Researcher: The target is a universal stress protein from Miltoncostaea: MTTAYHHIACCLDDSDAARRALEEARRLRAIGEGRLSLVHVAQFPLPYAIGFGAPQPNPADLLDAARGWLEETAADVPEASPVLLEGYPPAETCAWAADNAVDLIICAAHRSLPQRLALGSFAHYMVNHAPCPVLVLRARPQAEGRR

The starting antibody Fv, numbered sequentially along each chain, is: VH: QVQLVQSGAEVKKPGSSVKVSCKASGGNISLLAISWVRQAPGQGLEWMGWIFPKKGEINYAQKFQGRVIITADESSNTAYMELNSLKSEDTAVYYCAKDRLSYYLSEDDSIPSALDIWGQGTMVTVSS VL: DIVLTQTPLSLPVSLGDQASISCRSSQSLLDRYGLSSLHWYLQKPGQSPKLLIYKAFIQASGVPDRFSGSGSGTDFTLKISRVEAEDLGVYFCSQTTESGIVTFGAGTKLELK

The predicted pose of the binder on its target:
């Protein structure tokens, strides 16, 4: 009898692919009127990966900026709850999903323009490690008139 | 959200054992890292050990090594802490708590972190 | 063995005061990612501890903005910008090693004057 999802987690970043994933998450949530969470993971740079002499970013400032971006993005999606995490994005997303009874994770196949043969590292991690079903969205092929 | 509900209060005699349960809801115990922490009356918090079934990891505080056994049962979604050879100084409230875990590397490299969800506590009194 | 020393052990306040609680570690708590594995909990009377701040400065979900954490390495501070009645209780700092060993400070009791 239960054919709808109770808690959908939509993985967000600032890419066009994530925006399309969000559109699908909204459509699927509407079917069952479940929870929709917009999950963004802020990743801190490793200290030794920052160049010598460059100012080190303040982790608190990085989180504040990510929060602002997420809240602005979520403002257009009143049915969803924004979720800000920090760390390695695919692992933190999977852990959060397990802790919050997420029954569908929606993410894009790639952060950028489509690649025909391989998943991006985020989606690859999700399909192998997620605690629930994962919907991976690929860009639609464009069909152009040939004559 | 994950919730942890513990078994009820117990009164025990010295030399006996106690087994406290911690039932998870809203999550799968096999995917949770569960710590056990105790608090003697009027005292601070004392970590006893943890279990993380997904990685097959069990660690005990040195003070309790040999007396504590921490287990998890996936079928009942419940973690257990058993403390043997009880003494009067083992009188305390025993808590289970979920570790938030942090992941800063790729893959499944989990790093223990803070205890973000706690059970309600189980009073164990050891008296003659 | 890591030892956490909290000061003060008792902190009398009036409602609306700013409060500051210190935690000092015998060893650096910096991990290889530049974050300190130092966390803060509040235990209200008759309740389980509740996580307030983790990794020295990150607020846990649902924690009011009046709570803030600072410090790195060995010296850490929890601040409450305006104390409310619901903030009274015992504050514990803790550390977690990469192997999962947890140590708690002795606690600081925040109480009314």
């Amino acid at each position: 009898m239960t054919t709808a999802y109770h808690h959908i987690a939509c993985c967000l970043d600032d890419s066009d692919a994530a925006r399309r994933a969000l559109e699908e998450a909204r459509r699927l949530r509407a079917i069952g009127e479940g929870r929709l969470s917009l999950v963004h993971v802020a990743q801190f740079p490793l200290p030794y990966a920052i160049g010598f002499g460059a100012p080190q970013p303040n982790p608190a400032d990085l989180l504040d900026a990510a929060r602002g971006w997420l809240e602005e993005t979520a403002a257009d999606v009143p049915e969803a709850s924004p979720v800000l995490l920090e760390g390695y994005p695919p692992a933190e997303t999977c852990a959060w999903a397990a802790d919050n009874a997420v029954d569908l994770i929606i993410c894009a196949a790639h952060r950028s323009l489509p690649q025909r043969l391989a998943l991006g590292s985020f989606a690859h991690y999700m399909v192998n490690h997620a605690p629930c079903p994962v919907l991976v969205l690929r860009a639609r092929p464009q069909a152009e008139g040939r004559r | 959200q994950v919730q942890l509900v513990q078994s009820g209060a117990e009164v025990k005699k010295p030399g006996s054992s106690v087994k406290v349960s911690c039932k998870a809801s809203g999550g799968n115990i096999s995917l949770l890292a569960i710590s056990w922490v105790r608090q003697a009356p009027g005292q601070g918090l004392e970590w006893m050990g943890w279990i993380f079934p997904k990685k097959g990891e069990i660690n005990y505080a040195q003070k309790f090594q040999g007396r504590v056994i921490i287990t998890a049962d996936e079928s009942s979604n419940t973690a257990y802490m058993e403390l043997n050879s009880l003494k009067s100084e083992d009188t305390a409230v025993y808590y289970c708590a979920k570790d938030r875990l942090s992941y800063y590397l790729s893959e499944d490299d989990s790093i223990p972190s803070a205890l973000d969800i706690w059970g309600q506590g189980t009073m164990v009194t050891v008296s003659s | 063995d890591i030892v956490l020393t909290q000061t003060p052990l008792s902190l009398p306040v009036s409602l609306g005061d700013q409060a500051s609680i210190s935690c000092r570690s015998s060893q650096s708590l910096l991990d290889r990612y530049g974050l300190s594995s130092l966390h803060w909990y509040l235990q209200k009377p008759g309740q389980s501890p509740k996580l307030l701040i983790y990794k020295a400065f990150i607020q846990a979900s649902g924690v009011p903005d009046r709570f803030s954490g600072s410090g790195s390495g060995t010296d850490f501070t929890l601040k409450i910008s305006r104390v409310e009645a619901e903030d009274l209780g015992v504050y514990f700092c803790s550390q977690t090693t990469e192997s999962g060993i947890v140590t708690f400070g002795a606690g600081t009791k925040l109480e009314l004057k």

Modeller: All structures and effects on binding here are computed, and none has been tested experimentally.

Researcher: What happens with heavy Y103D and light F57M?

Modeller: That candidate ranks lower. In the parent, heavy Y103 in CDR-H3 lies against target A91, E92 and A95, with backbone hydrogen bonds to Y88 and E92. Light F57 in CDR-L2 covers target P59, A60 and L63. The candidate has no reliable placement. Losing two rings and putting an acid near target E92 could both hurt.

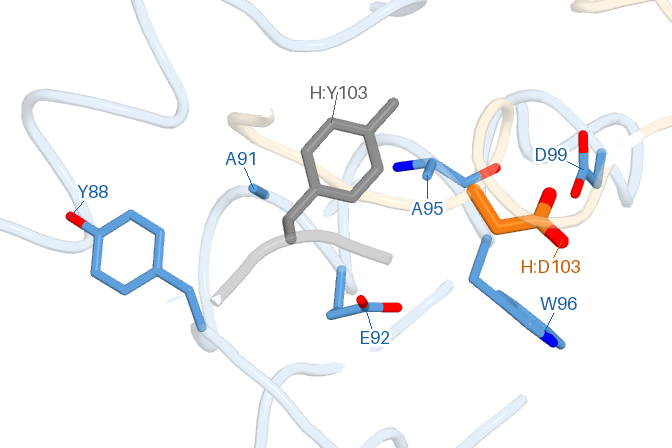
Heavy Y103D near target Y88, A91, E92 and A95, with the old side chain gray, the new one orange and the target blue. Throughout, dashed lines are the polar contacts of just the one model drawn; some don't hold up in repeat predictions, and the text doesn't count them.

Researcher: And heavy L31V/Y103F with light L35T?

Modeller: Lower than the parent, with an uncertain pose. Phenylalanine keeps the ring at heavy 103 but drops the hydroxyl. In the CDR1 loops, heavy L31 only grazes target A98 and P131, while light L35 rests on F44 and P59. Smaller, more polar threonine may cover that greasy patch poorly, but the swaps aren't separated.

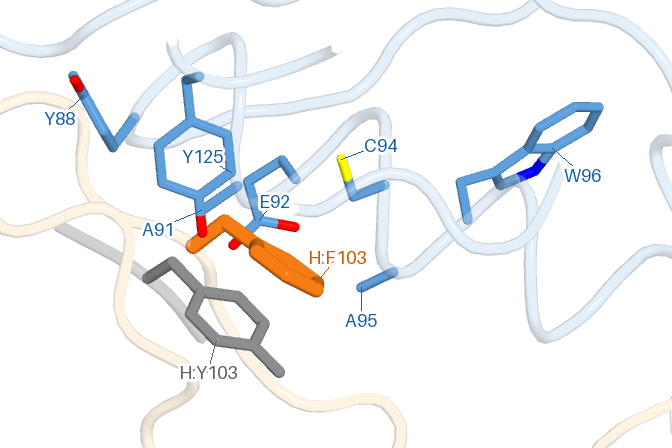
Heavy Y103F near target A91, E92 and A95.

Researcher: How about heavy L101R/Y104T/E107D, all in CDR-H3?

Modeller: It ranks lower and docks ambiguously. Heavy Y104 sits against target G87, where the missing side chain lets a ring approach the backbone. Threonine probably can't fill that space. Heavy L101 merely brushes target E92, as heavy E107 does Y88, A91 and Y125, though either swap could contribute.

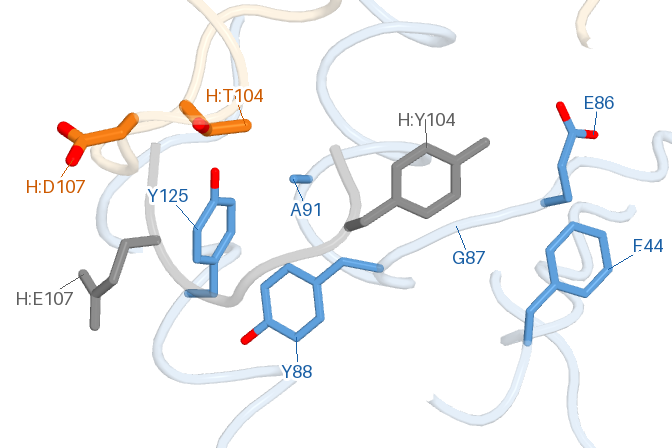
Heavy Y104T/E107D near target G87, Y88 and Y125.

Researcher: What does heavy S106P do alone?

Modeller: The ranking drops, and the pose becomes doubtful. This serine makes only slight contact with target Y88, so lost contact explains little. Proline restricts the backbone and removes an amide hydrogen, which may distort CDR-H3.

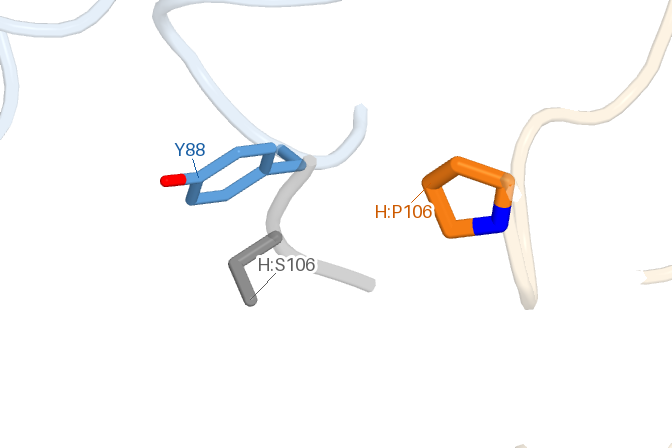
Heavy S106P beside target Y88.

Researcher: Heavy L32A with light F57V?

Modeller: This pair ranks lower, without a dependable pose. Heavy L32 in CDR-H1 hardly reaches target D99. The likelier cost is at light 57, where valine offers target P59, A60 and L63 much less nonpolar surface than the ring does.

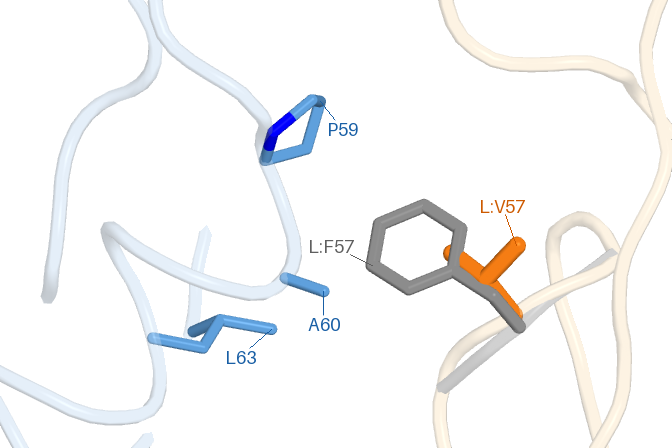
Light F57V facing target P59, A60 and L63.

Researcher: Where does light G34K/Y54S land?

Modeller: Below the parent, and its placement is unresolved. Light Y54, a framework residue, leans on target E86 and hydrogen-bonds to it. Serine is probably too short for that. Light G34 has no lasting contact, but replacing a glycine might reshape CDR-L1.

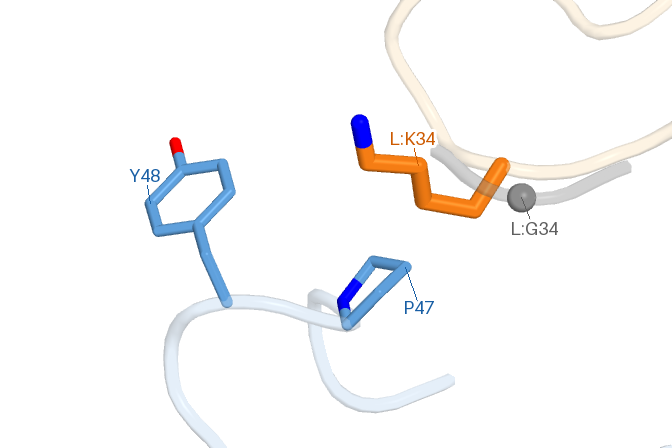
Light G34K near target P47 and Y48.

Researcher: What about heavy S110P?

Modeller: It ranks lower, with no trustworthy pose. This CDR-H3 serine has no consistent contact with the target, so contacts don't explain the result. Proline may constrain the loop unfavorably.

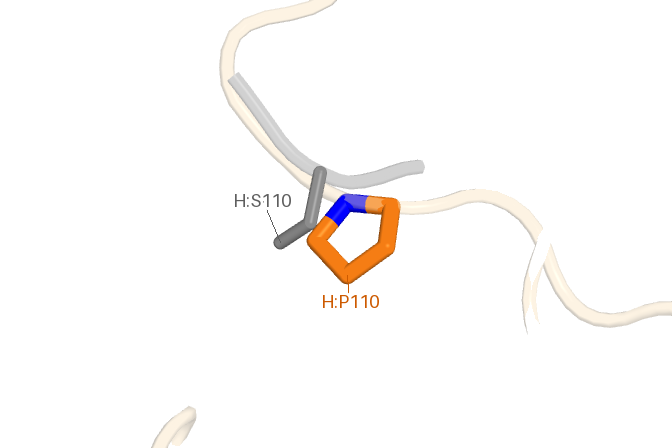
Heavy S110P, with no target residue close enough to show.

Researcher: How does heavy L105A with light A56G/I101V fare?

Modeller: It ranks higher and becomes the parent. Heavy 105 skims target Y88 as either leucine or alanine. Light 56 in CDR-L2 and light 101 in CDR-L3 have no regular target contact before or after. All three side chains shrink, perhaps easing loop packing, but the contacts reveal no cause.

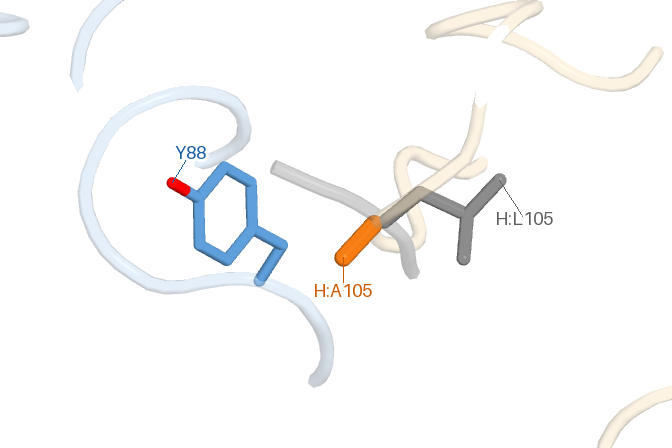
Heavy L105A beside target Y88.

Researcher: And heavy R100N/L101N?

Modeller: Far lower, and the pose is uncertain. Heavy R100 forms salt bridges with target E86 and E92, while heavy L101 just grazes E92. Short, neutral asparagine cannot make those bridges, which plausibly accounts for much of the drop.

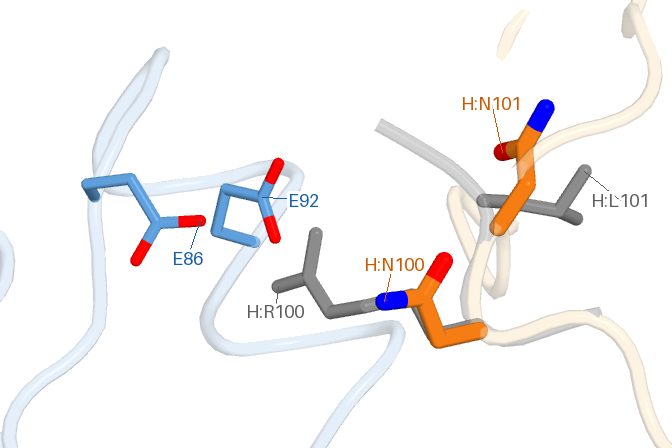
Heavy R100N/L101N near target E86 and E92.

Researcher: What comes of heavy K98R?

Modeller: The ranking is about level, so the parent keeps lysine. At the base of CDR-H3, heavy K98 both presses against target D99 and forms a salt bridge with it. Arginine keeps the bridge without the packing, suggesting that the positive charge is what counts.

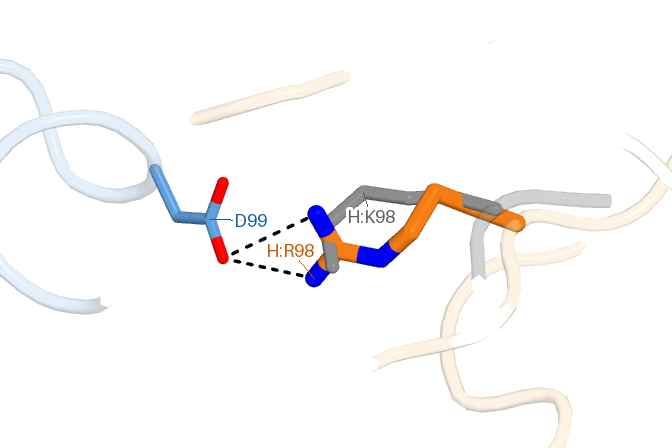
Heavy K98R beside target D99.

Researcher: And light Y54R?

Modeller: That ranks far higher and is the new parent. Tyrosine's hydrogen bond and packing with target E86 give way to a salt bridge. Heavy R100 gives up its own bridge to E86 but keeps E92, so each glutamate now has its own arginine, a likely source of the gain. Light Y33 also trades contact with target L46 for P45.

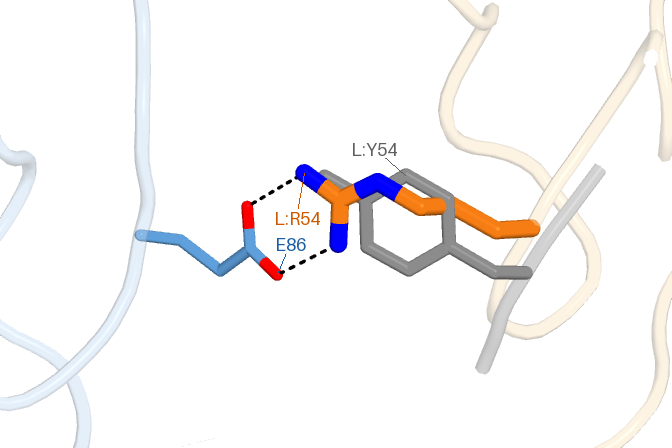
Light Y54R beside target E86.

Researcher: What about heavy K98M/S106V with light Y33L?

Modeller: The candidate falls far lower, with no clear placement. Methionine resembles lysine in shape but lacks the charge to pair with target D99. Light Y33 loses the ring that lies on target F44 and P45, and heavy 106 gains a branched side chain beside Y88. Any of these could matter.

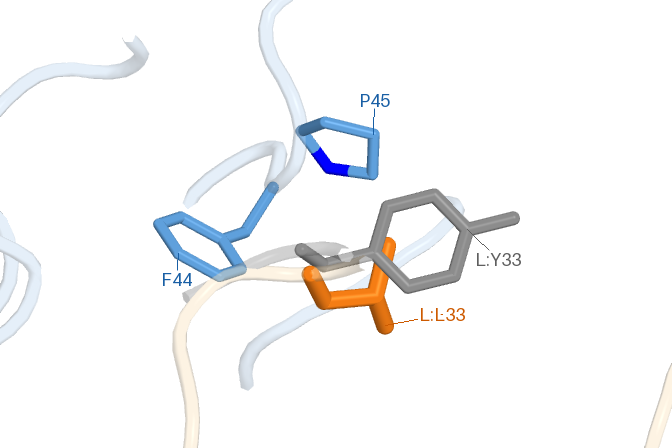
Light Y33L near target F44 and P45.

Researcher: Heavy L32R/Y104W with light F57W?

Modeller: Much lower, and the docking is unreliable. In this parent, heavy Y104 fits against target F44 and G87, and light F57 against P59, A60 and L63. Tryptophan may be too bulky at either spot. Heavy L32R puts a positive charge near target D99, but any benefit is hidden in the combination.

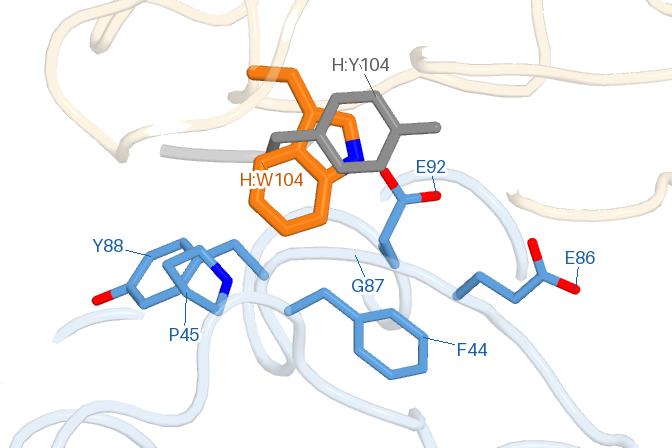
Heavy Y104W among target F44, P45, G87 and Y88.

Researcher: How does heavy K98A/Y104H compare?

Modeller: It ranks far lower, with an ill-defined pose. Alanine cannot bridge to target D99, and histidine offers target F44 and G87 a smaller, more polar ring. Their separate costs are unknown.

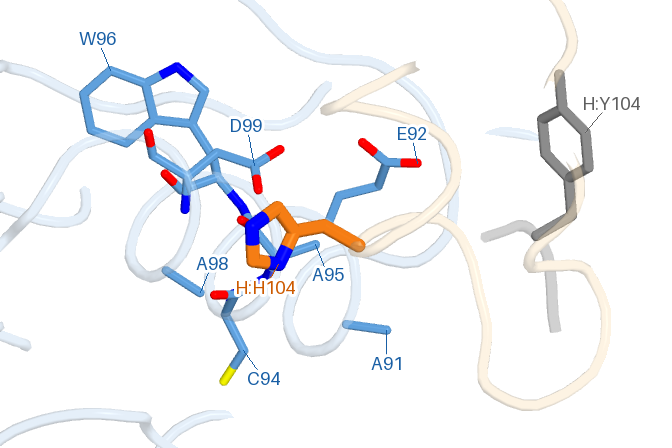
Heavy Y104H, overlaid on the parent's pose, with target A91, E92, A95 and D99.

Researcher: And heavy Y104H with light L35N?

Modeller: Again far lower, with no convincing placement. Both parent residues contact target F44, and light L35 also meets P59. Making both more polar probably leaves that hydrophobic patch poorly matched. Histidine is common to this candidate and the previous one, but is never seen alone.

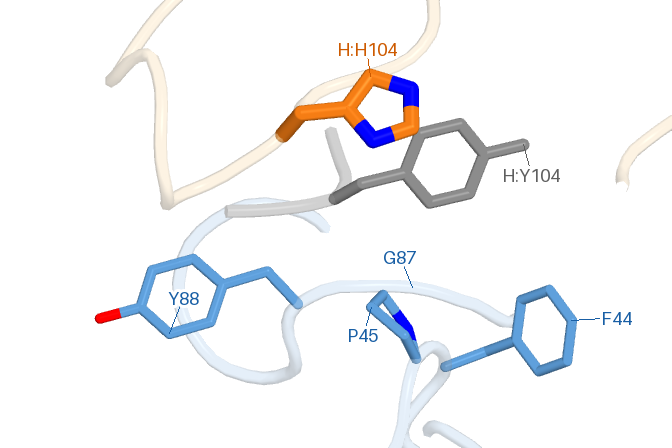
Heavy Y104H near target F44 and G87.

Researcher: What does heavy S110G with light S36N give?

Modeller: A higher ranking, so both swaps carry forward. Neither position holds a persistent target contact before or after, leaving the gain unexplained. Glycine may give CDR-H3 freedom that proline denies it, but the asparagine in CDR-L1 could equally be responsible.

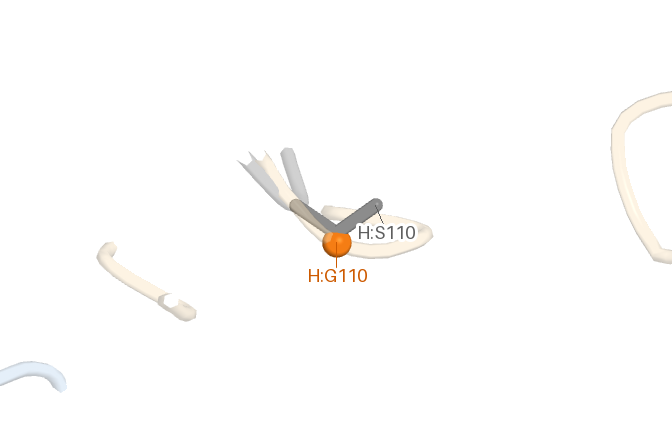
Heavy S110G, with no target residue near enough to draw.

Researcher: Which design is best overall?

Modeller: That last candidate, carrying heavy L105A/S110G and light S36N/Y54R/A56G/I101V. It ranks far higher than the start, and its predicted interface is confident.

Its sequence is: VH: QVQLVQSGAEVKKPGSSVKVSCKASGGNISLLAISWVRQAPGQGLEWMGWIFPKKGEINYAQKFQGRVIITADESSNTAYMELNSLKSEDTAVYYCAKDRLSYYASEDDGIPSALDIWGQGTMVTVSS VL: DIVLTQTPLSLPVSLGDQASISCRSSQSLLDRYGLNSLHWYLQKPGQSPKLLIRKGFIQASGVPDRFSGSGSGTDFTLKISRVEAEDLGVYFCSQTTESGVVTFGAGTKLELK

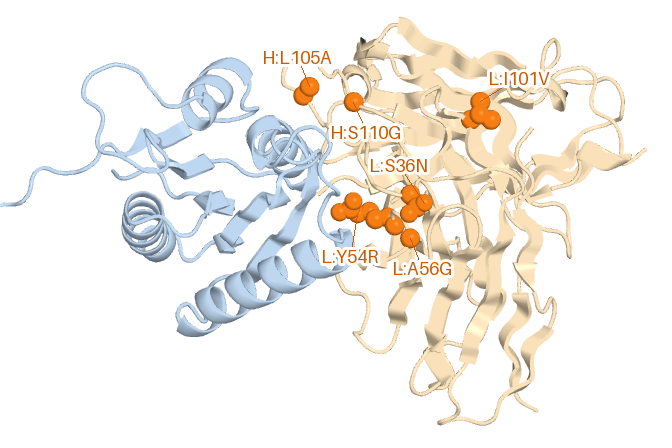
The final complex, with the target pale blue, the binder pale orange and side chains that differ from the start as orange spheres.

Researcher: So what does this target want from a binder?

Modeller: The predictions favor a positive partner for each of three target acids: light R54 for E86, heavy R100 for E92, and lysine or arginine at heavy 98 for D99. The arginine at light 54 is the clearest lesson, because that swap brings a large gain alone. Target D99 also makes a backbone hydrogen bond with heavy V2, and lies near the like charge of heavy D116, which no candidate changes.

Around those charges, the predictions favor aromatic and nonpolar cover. Heavy Y103 lies along target A91, E92 and A95 and bonds to the Y88 backbone, while heavy Y104 covers F44 and G87. Light Y33 and L35 meet target P45 and F44 respectively. Light F57 covers target P59, A60 and L63, with light I58 against L63 and E86. Small heavy S106 ends up nestled against target Y88 and Y125.

They disfavor proline at heavy 106 or 110. They also argue against neutralizing the salt bridges, resizing the rings or making the hydrophobic contacts polar, though that evidence comes from combined swaps with uncertain poses.